Mutating a minibinder against an alpha-isopropylmalate synthase regulatory domain

The target is an alpha-isopropylmalate synthase regulatory domain-containing protein from Bacillaceae.

Target sequence: MKYYSDNFYELIDLQVISNPIFPSASVKIKKGNQIFMSSTFGSGPIDALYSSIKEIIDLDIKLLEYKIRSVSRGKEALGKVKLQVDYKGEKYIAKTTDTDVIKSSALAYINVVNSNVVGNLLPV

Starting binder sequence: DYEIIIKEKFERFGIKVDRKNLKELMKAVKKVEKKNPKQVKQLMEALTFFLKALKENKVDQEEAQKKLEKFIKSLKKAAQ

The predicted pose of the binder on its target:
Amino acid sequence: MKYYSDNFYELIDLQVISNPIFPSASVKIKKGNQIFMSSTFGSGPIDALYSSIKEIIDLDIKLLEYKIRSVSRGKEALGKVKLQVDYKGEKYIAKTTDTDVIKSSALAYINVVNSNVVGNLLPV
Amino acid sequence: DYEIIIKEKFERFGIKVDRKNLKELMKAVKKVEKKNPKQVKQLMEALTFFLKALKENKVDQEEAQKKLEKFIKSLKKAAQ
Repeated sequence: MKYYSDNFYELIDLQVISNPIFPSASVKIKKGNQIFMSSTFGSGPIDALYSSIKEIIDLDIKLLEYKIRSVSRGKEALGKVKLQVDYKGEKYIAKTTDTDVIKSSALAYINVVNSNVVGNLLPV
Repeated sequence: DYEIIIKEKFERFGIKVDRKNLKELMKAVKKVEKKNPKQVKQLMEALTFFLKALKENKVDQEEAQKKLEKFIKSLKKAAQ
């Protein structure tokens, strides 16, 4: 018998306020059949974003590495995000790409949780 | 007056704010204004998103006050 879920959490919306005084982020995340919102401040826009996500996804996840790369493709700039986390002594990696590096960063966190940390029982 | 605007936001979302938290929030708003008055609009926007989150999550008044205290602490730290 095997249990898993690839999409337990779903990013619905995000807002980031990037200014030098009070970087802040708000997220809307679907958790199962419920929707939750969070709004936080951080030392930077990504810190605020991950703090907002952590308020909804209350798991003991430790960020080990966060890297971004800008990849140019003609007139398009793509934000590649690599996120490595520790959860209960195990390391997990997610990689995402989006023209919006903020969205890519949020998706990397959501994906690493959905794919590696949280499973659902699916009655079929 | 920022106090009136803030009280109206709390009322709009059905969230009570105690006197201590309102005073601390007012101090933080004035500190942001002193640094850059143009950023006060973004702060009011952040407050609106925060209050919307409390309402959407159907947080009771006790939990709302705890989250508000954390929100104000975070804002004061960020605005140092």

All structures and binding changes described here are computed predictions, unconfirmed by measurement.

Step 1. When L43M is put into the binder, predicted affinity falls. Leu43, in helix 3, packs against Phe22 in a target loop, whereas the methionine variant cannot be placed reliably. Both side chains are hydrophobic, so leucine's branched shape may matter. The starting design remains the baseline.

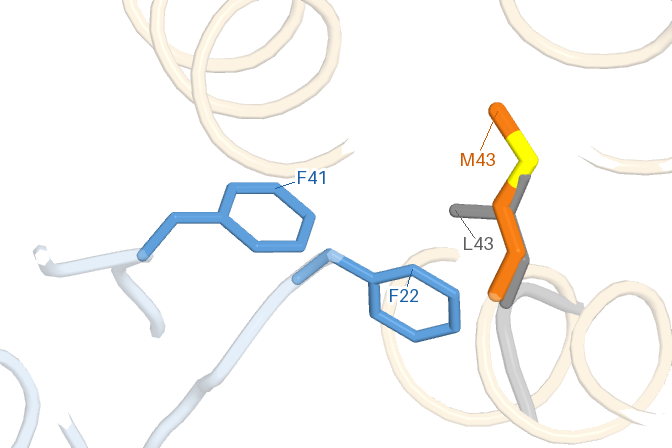
L43M overlaid on the earlier pose near target Phe22 and Phe41, with the old side chain gray, the new one orange and target residues blue. These views use one predicted model apiece and draw its polar contacts as dashes; some don't hold up in repeat predictions, and the text doesn't count them.

Step 2. In summary, F49L is predicted to be neutral. Leucine at this helix 3 position meets the target's strand residues Gln15 and Ser26, just as phenylalanine does. The aromatic ring appears dispensable, but with nothing gained the baseline keeps Phe49.

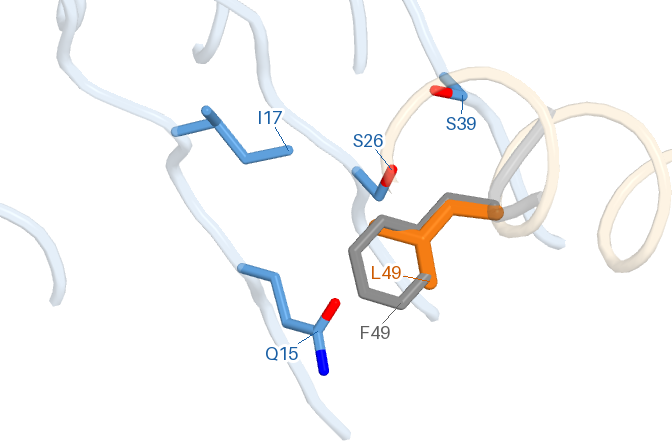
F49L with target Gln15, Ile17, Ser26 and Ser39.

Step 3. For K67E, the predicted outcome is a large loss of affinity. Lys67, in helix 4, has no persistent contact with the target, yet reversing its charge leaves the binding pose uncertain. Direct contacts do not explain this result.

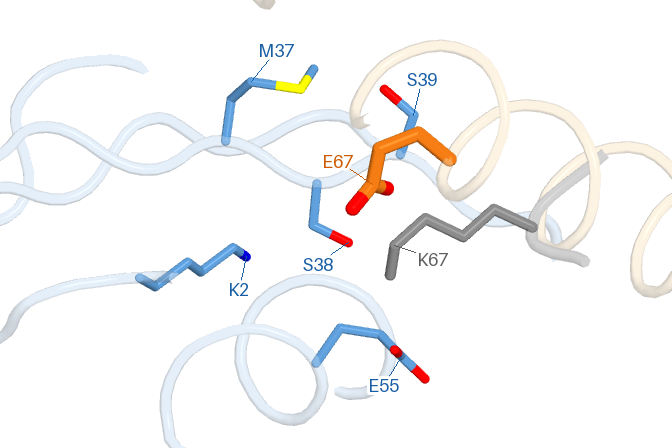
K67E with target Met37, Ser38, Ser39 and Glu55.

Step 4. Given A46W, the variant is expected to fall far short of the baseline in binding. Ala46, in helix 3, lies against Phe41 on a target strand. Tryptophan yields no dependable complex, probably because its double ring cannot fit where a methyl group sat.

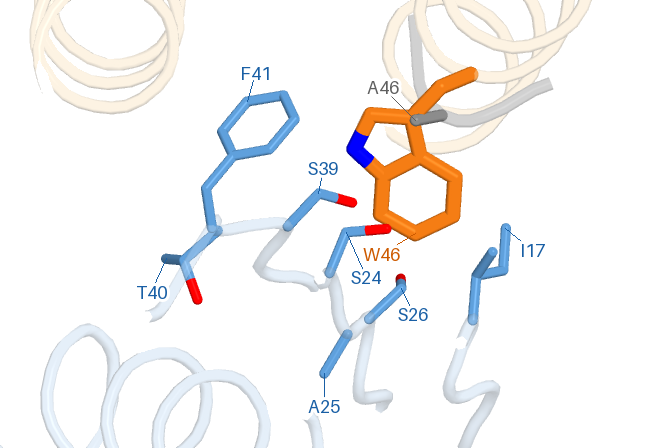
A46W with target Ile17, Ser24, Ser26 and Phe41.

Step 5. The modelled effect of E56D is to reduce binding. Glu56, in helix 3, rests on the target's strand residue Met37, and with aspartate the binder's position becomes unclear. The charge is unchanged, so the shorter reach or aspartate's poorer fit to a helix may be responsible.

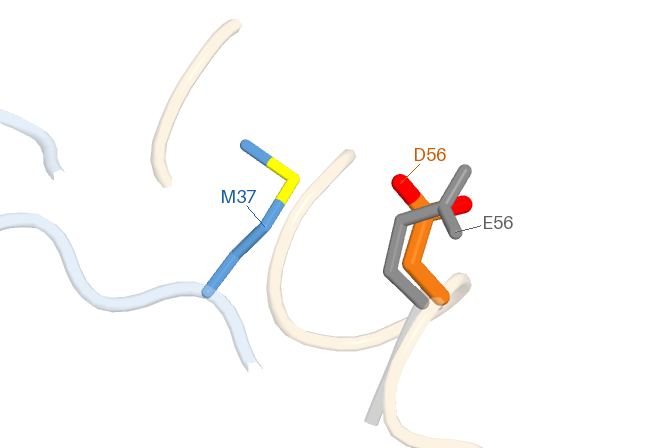
E56D overlaid on the earlier pose beside target Met37.

Step 6. The verdict on K67Y is that predicted binding deteriorates sharply. As with glutamate, no clear binding mode emerges, and there is no steady lysine contact whose loss would account for it. Both mutations remove a positive charge, which suggests a role in longer-range attraction or in the binder's own stability.

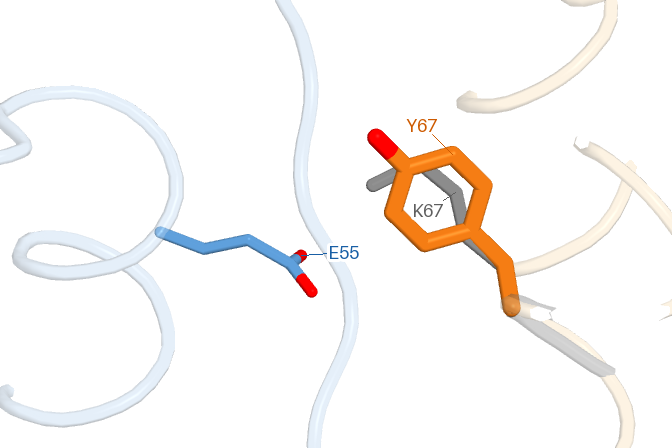
K67Y overlaid on the earlier pose near target Glu55.

Step 7. With Q39S in the binder, predicted affinity rises. Gln39, in helix 3, leans on the target loop at Asn19, Ile21 and Phe22. Serine gives up Ile21, keeps Phe22 and forms a hydrogen bond to Asn19. A short polar side chain plausibly makes this bond with little loss of flexibility. Q39S enters the baseline.

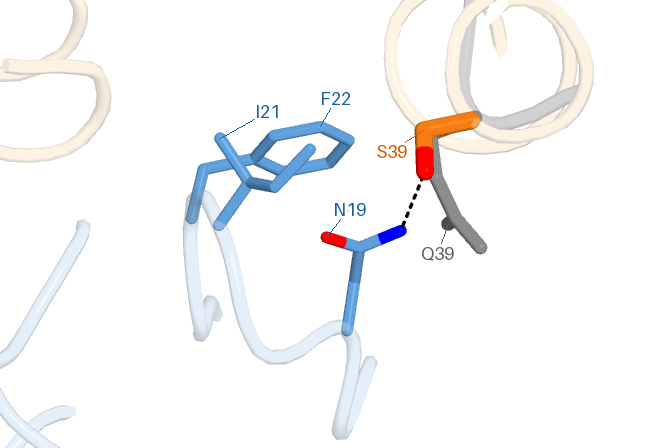
Q39S with target Asn19, Ile21 and Phe22.

Step 8. Overall, V32E is a major predicted setback. Val32, in helix 2, packs against the target's Ile21 and Phe22, while the glutamate variant has no well-defined pose. These nonpolar neighbors suit a compact hydrocarbon and would offer a carboxylate nothing in exchange for the water it sheds.

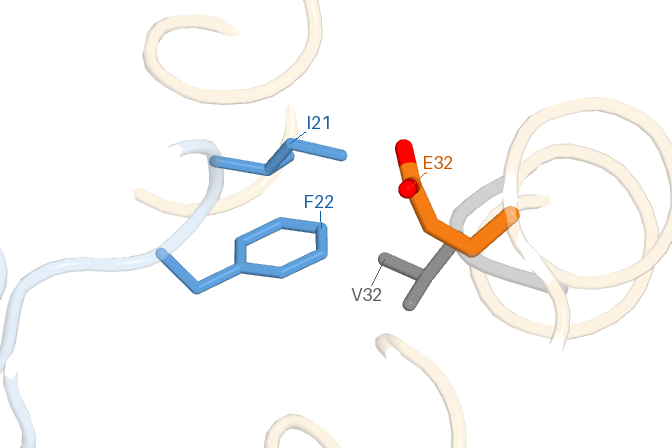
V32E with target Ile21 and Phe22.

Step 9. For E56Q, the prediction is a gain of affinity. In the current baseline, Glu56 touches the target's Ile35 and Met37. Glutamine stays on Met37 and hydrogen-bonds to the backbone of Ile35, while the binder's Asn57 regains its original packing on target Phe36. Glutamine preserves the length that aspartate lacks, and its amide can donate a hydrogen bond, which may suit this strand. E56Q is carried forward.

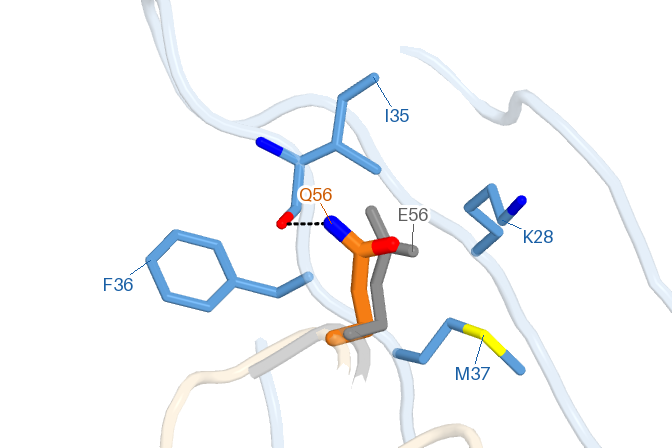
E56Q with target Lys28, Ile35, Phe36 and Met37.

Step 10. Given N57M, binding is expected to be much weaker than the baseline's. Asn57, in helix 3, packs on target Phe36 and hydrogen-bonds to the backbone of Met37. A methionine side chain cannot replace that bond, a likely reason why the variant finds no convincing placement.

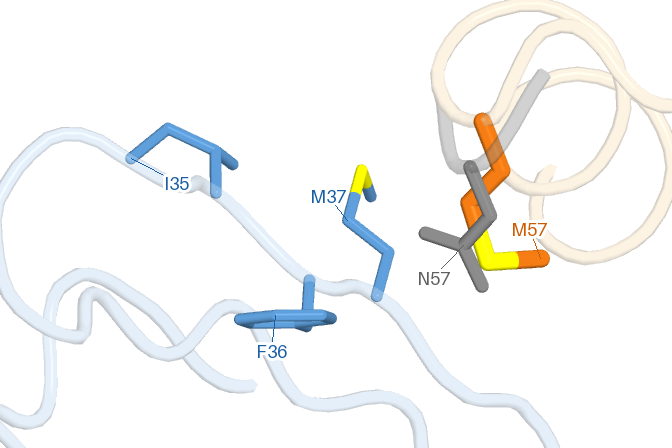
N57M with target Ile35, Phe36 and Met37.

Step 11. What V32W does, in the prediction, is greatly reduce binding. Valine's fit against target Ile21 and Phe22 gives way to an unresolved pose. Tryptophan is hydrophobic, so that property alone is evidently insufficient. Taken with V32E, the result suggests a space suited to a small nonpolar residue.

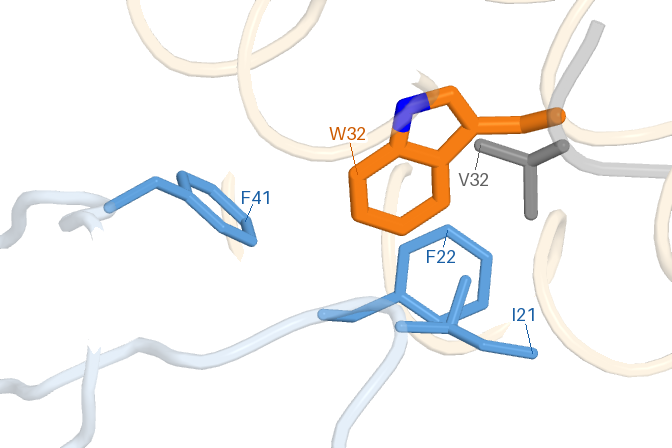
V32W with target Ile21, Phe22 and Phe41.

Step 12. The takeaway for A53L is that predicted binding deteriorates severely. Ala53, in helix 3, sits against target Met37 and Ser38, whereas leucine meets Lys28 and Met37. The binder's Phe50 and Leu54 now reach Met37, and its Lys70 forms a salt bridge with target Glu55. However, Ala46 leaves Phe41, Lys52 leaves Met37, and Gln56 loses its bond to Ile35. The extra bulk appears to displace the helix, and the new contacts do not compensate.

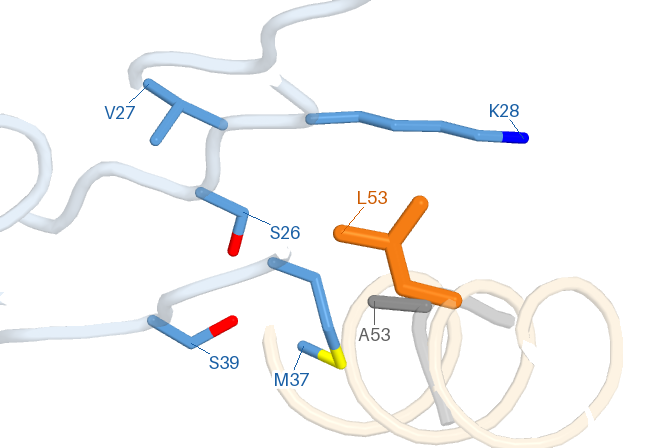
A53L with target Ser26, Lys28, Met37 and Ser39, the old binder overlaid on the new pose.

Step 13. When Q42Y is introduced, predicted affinity falls steeply. Gln42, in helix 3, packs on target Ile17 and Phe22 and hydrogen-bonds to Asn19. With tyrosine the complex cannot be modelled with confidence. A broad, rigid ring probably cannot combine packing and bonding as the slender glutamine does.

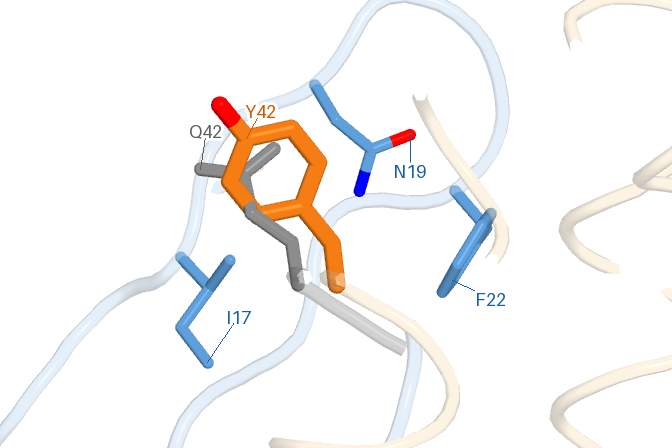
Q42Y with target Ile17, Asn19 and Phe22.

Step 14. In sum, A46Y is a large setback for predicted binding. Tyrosine contacts target Ser24 in place of alanine's partner Phe41, and the binder's Leu75, in helix 4, loses touch with target Phe22. As with tryptophan, the ring seems too big to let the helices sit close.

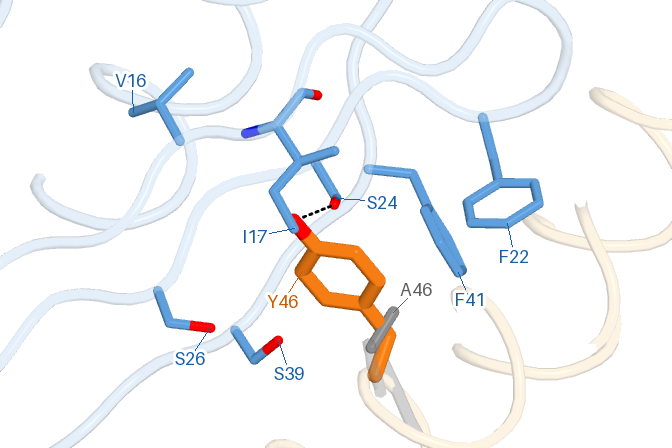
A46Y with target Ile17, Phe22, Ser24 and Phe41.

Step 15. For A53M, the computed outcome is a large loss of affinity. Alanine nestles against target Met37 and Ser38, but methionine gives no trustworthy arrangement. Since a flexible chain fares badly just as branched leucine does, size is the likely limit here.

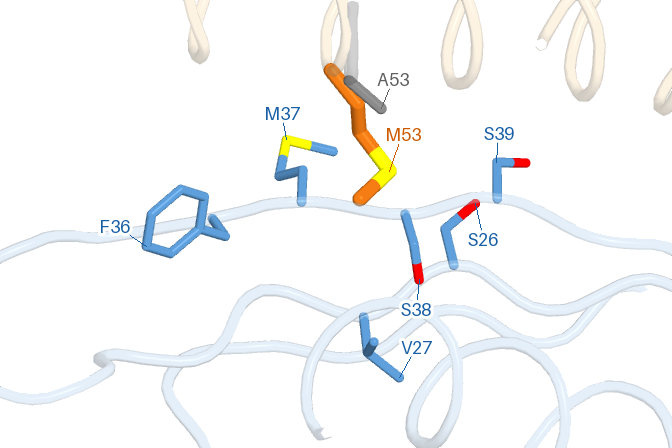
A53M overlaid on the earlier pose near target Phe36, Met37, Ser38 and Ser39.

Step 16. Given F71W, the variant is expected to surpass the baseline in binding. At this helix 4 position, phenylalanine and tryptophan both pack on target Phe41. No new partner explains the gain, though the larger ring may cover Phe41 more fully. F71W joins Q39S and E56Q in the baseline.

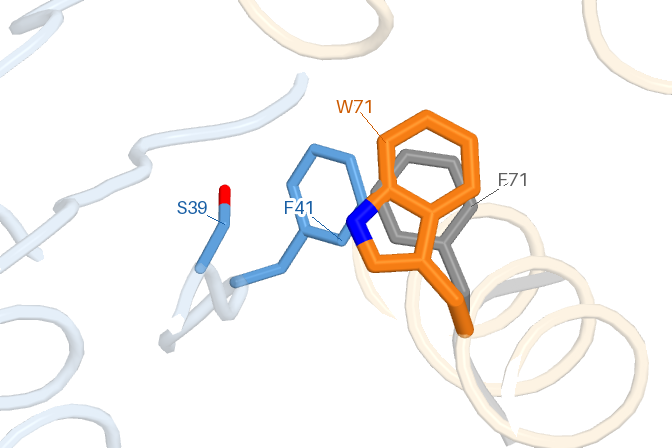
F71W with target Ser39 and Phe41.

Step 17. The predicted effect of A46E is to reduce binding. Glutamate keeps the contact with target Phe41 and adds a hydrogen bond to Ser24, and the binder's Lys67 and Lys70 form salt bridges with target Glu55. Meanwhile, binder Ser39 loses its bond to Asn19, Gln42 shifts its packing from Ile17 to Asn19, and Phe49 leaves Gln15. Like the aromatic replacements, glutamate seems to need more room than the site offers, although its penalty is smaller.

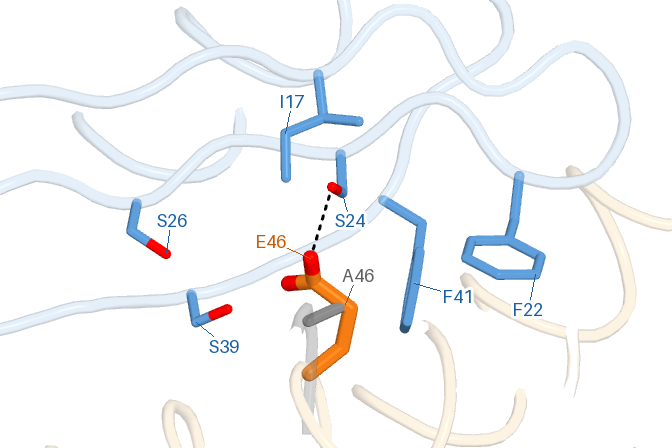
A46E with target Ile17, Phe22, Ser24 and Phe41.

Step 18. The conclusion for F49M is that predicted binding holds about steady. Phe49 at this stage touches target Gln15, Ile17 and Ser26, and methionine retains all but Ile17. Together with F49L, this suggests tolerance for sizeable hydrophobic residues of differing shape. Phe49 stays.

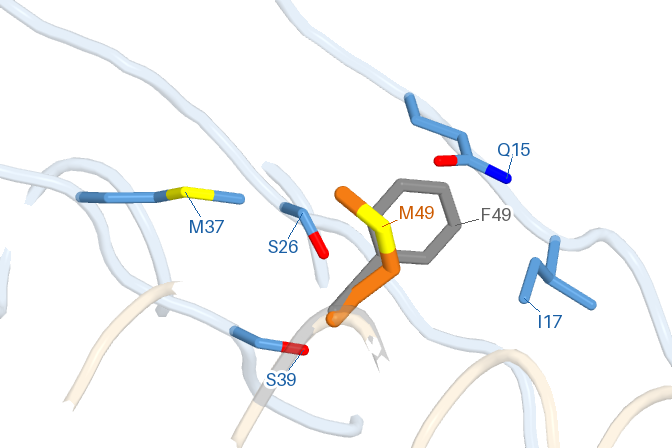
F49M with target Gln15, Ile17 and Ser26.

Step 19. When L43Q is put into the binder, predicted affinity drops sharply. Glutamine still lies against target Phe22, so the loss is not a matter of a missing partner. It lacks leucine's compact branching, as methionine does, and also brings a polar amide to a nonpolar site, which may explain its heavier penalty. Leu43 is retained.

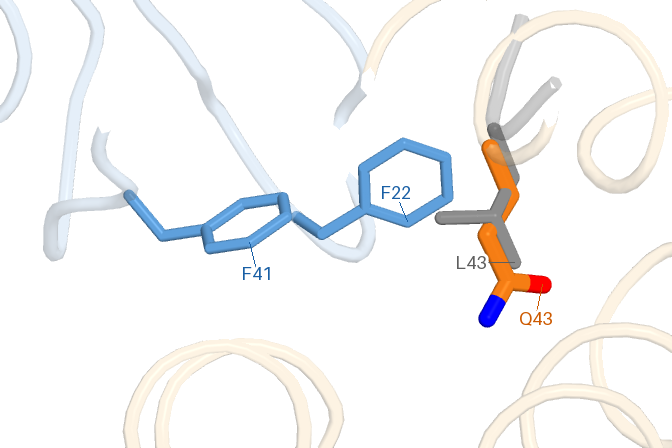
L43Q with target Phe22 and Phe41.

The best design is the one from step 16, carrying Q39S+E56Q+F71W. It is predicted to bind far better than the starting design, and its interface is modelled with confidence.

Final binder sequence: DYEIIIKEKFERFGIKVDRKNLKELMKAVKKVEKKNPKSVKQLMEALTFFLKALKQNKVDQEEAQKKLEKWIKSLKKAAQ

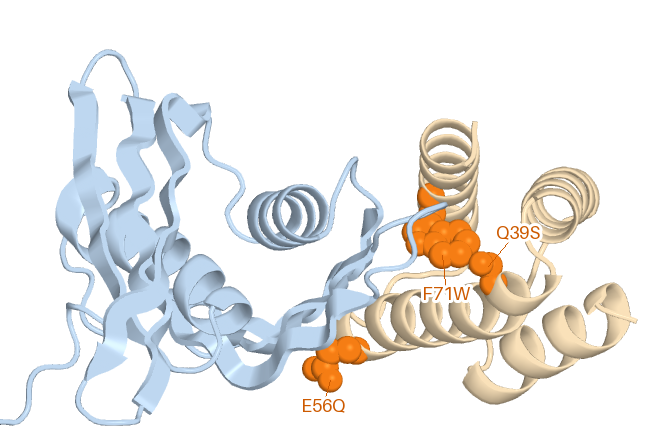
The whole final complex, with the target pale blue, the binder pale orange and the side chains that differ from the start as orange spheres.

Against this target, the predictions favor closely fitted nonpolar packing around Phe22 and Phe41. The binder's Val32 and Leu43 serve the Ile21–Phe22 loop best among the residues tried, and tryptophan is preferred at position 71, against Phe41. Binder Lys35, Leu75 and Ala78 also contact this region but are untested. Along the target's strands, the predictions favor alanine at binder positions 46 and 53, while position 49 accepts phenylalanine, leucine or methionine.

They also favor uncharged hydrogen-bonding side chains at both ends of the helix 3 contact. Binder Ser39 and Gln42 engage target Asn19, and binder Gln56 and Asn57 engage the backbone of target Ile35 and Met37. The changes to avoid in the binder are added bulk at 32, 42, 46 or 53, charge or polarity at 32 or 43, methionine at 43 or 57, aspartate at 56, and replacement of Lys67, which appears to matter despite lacking a steady contact.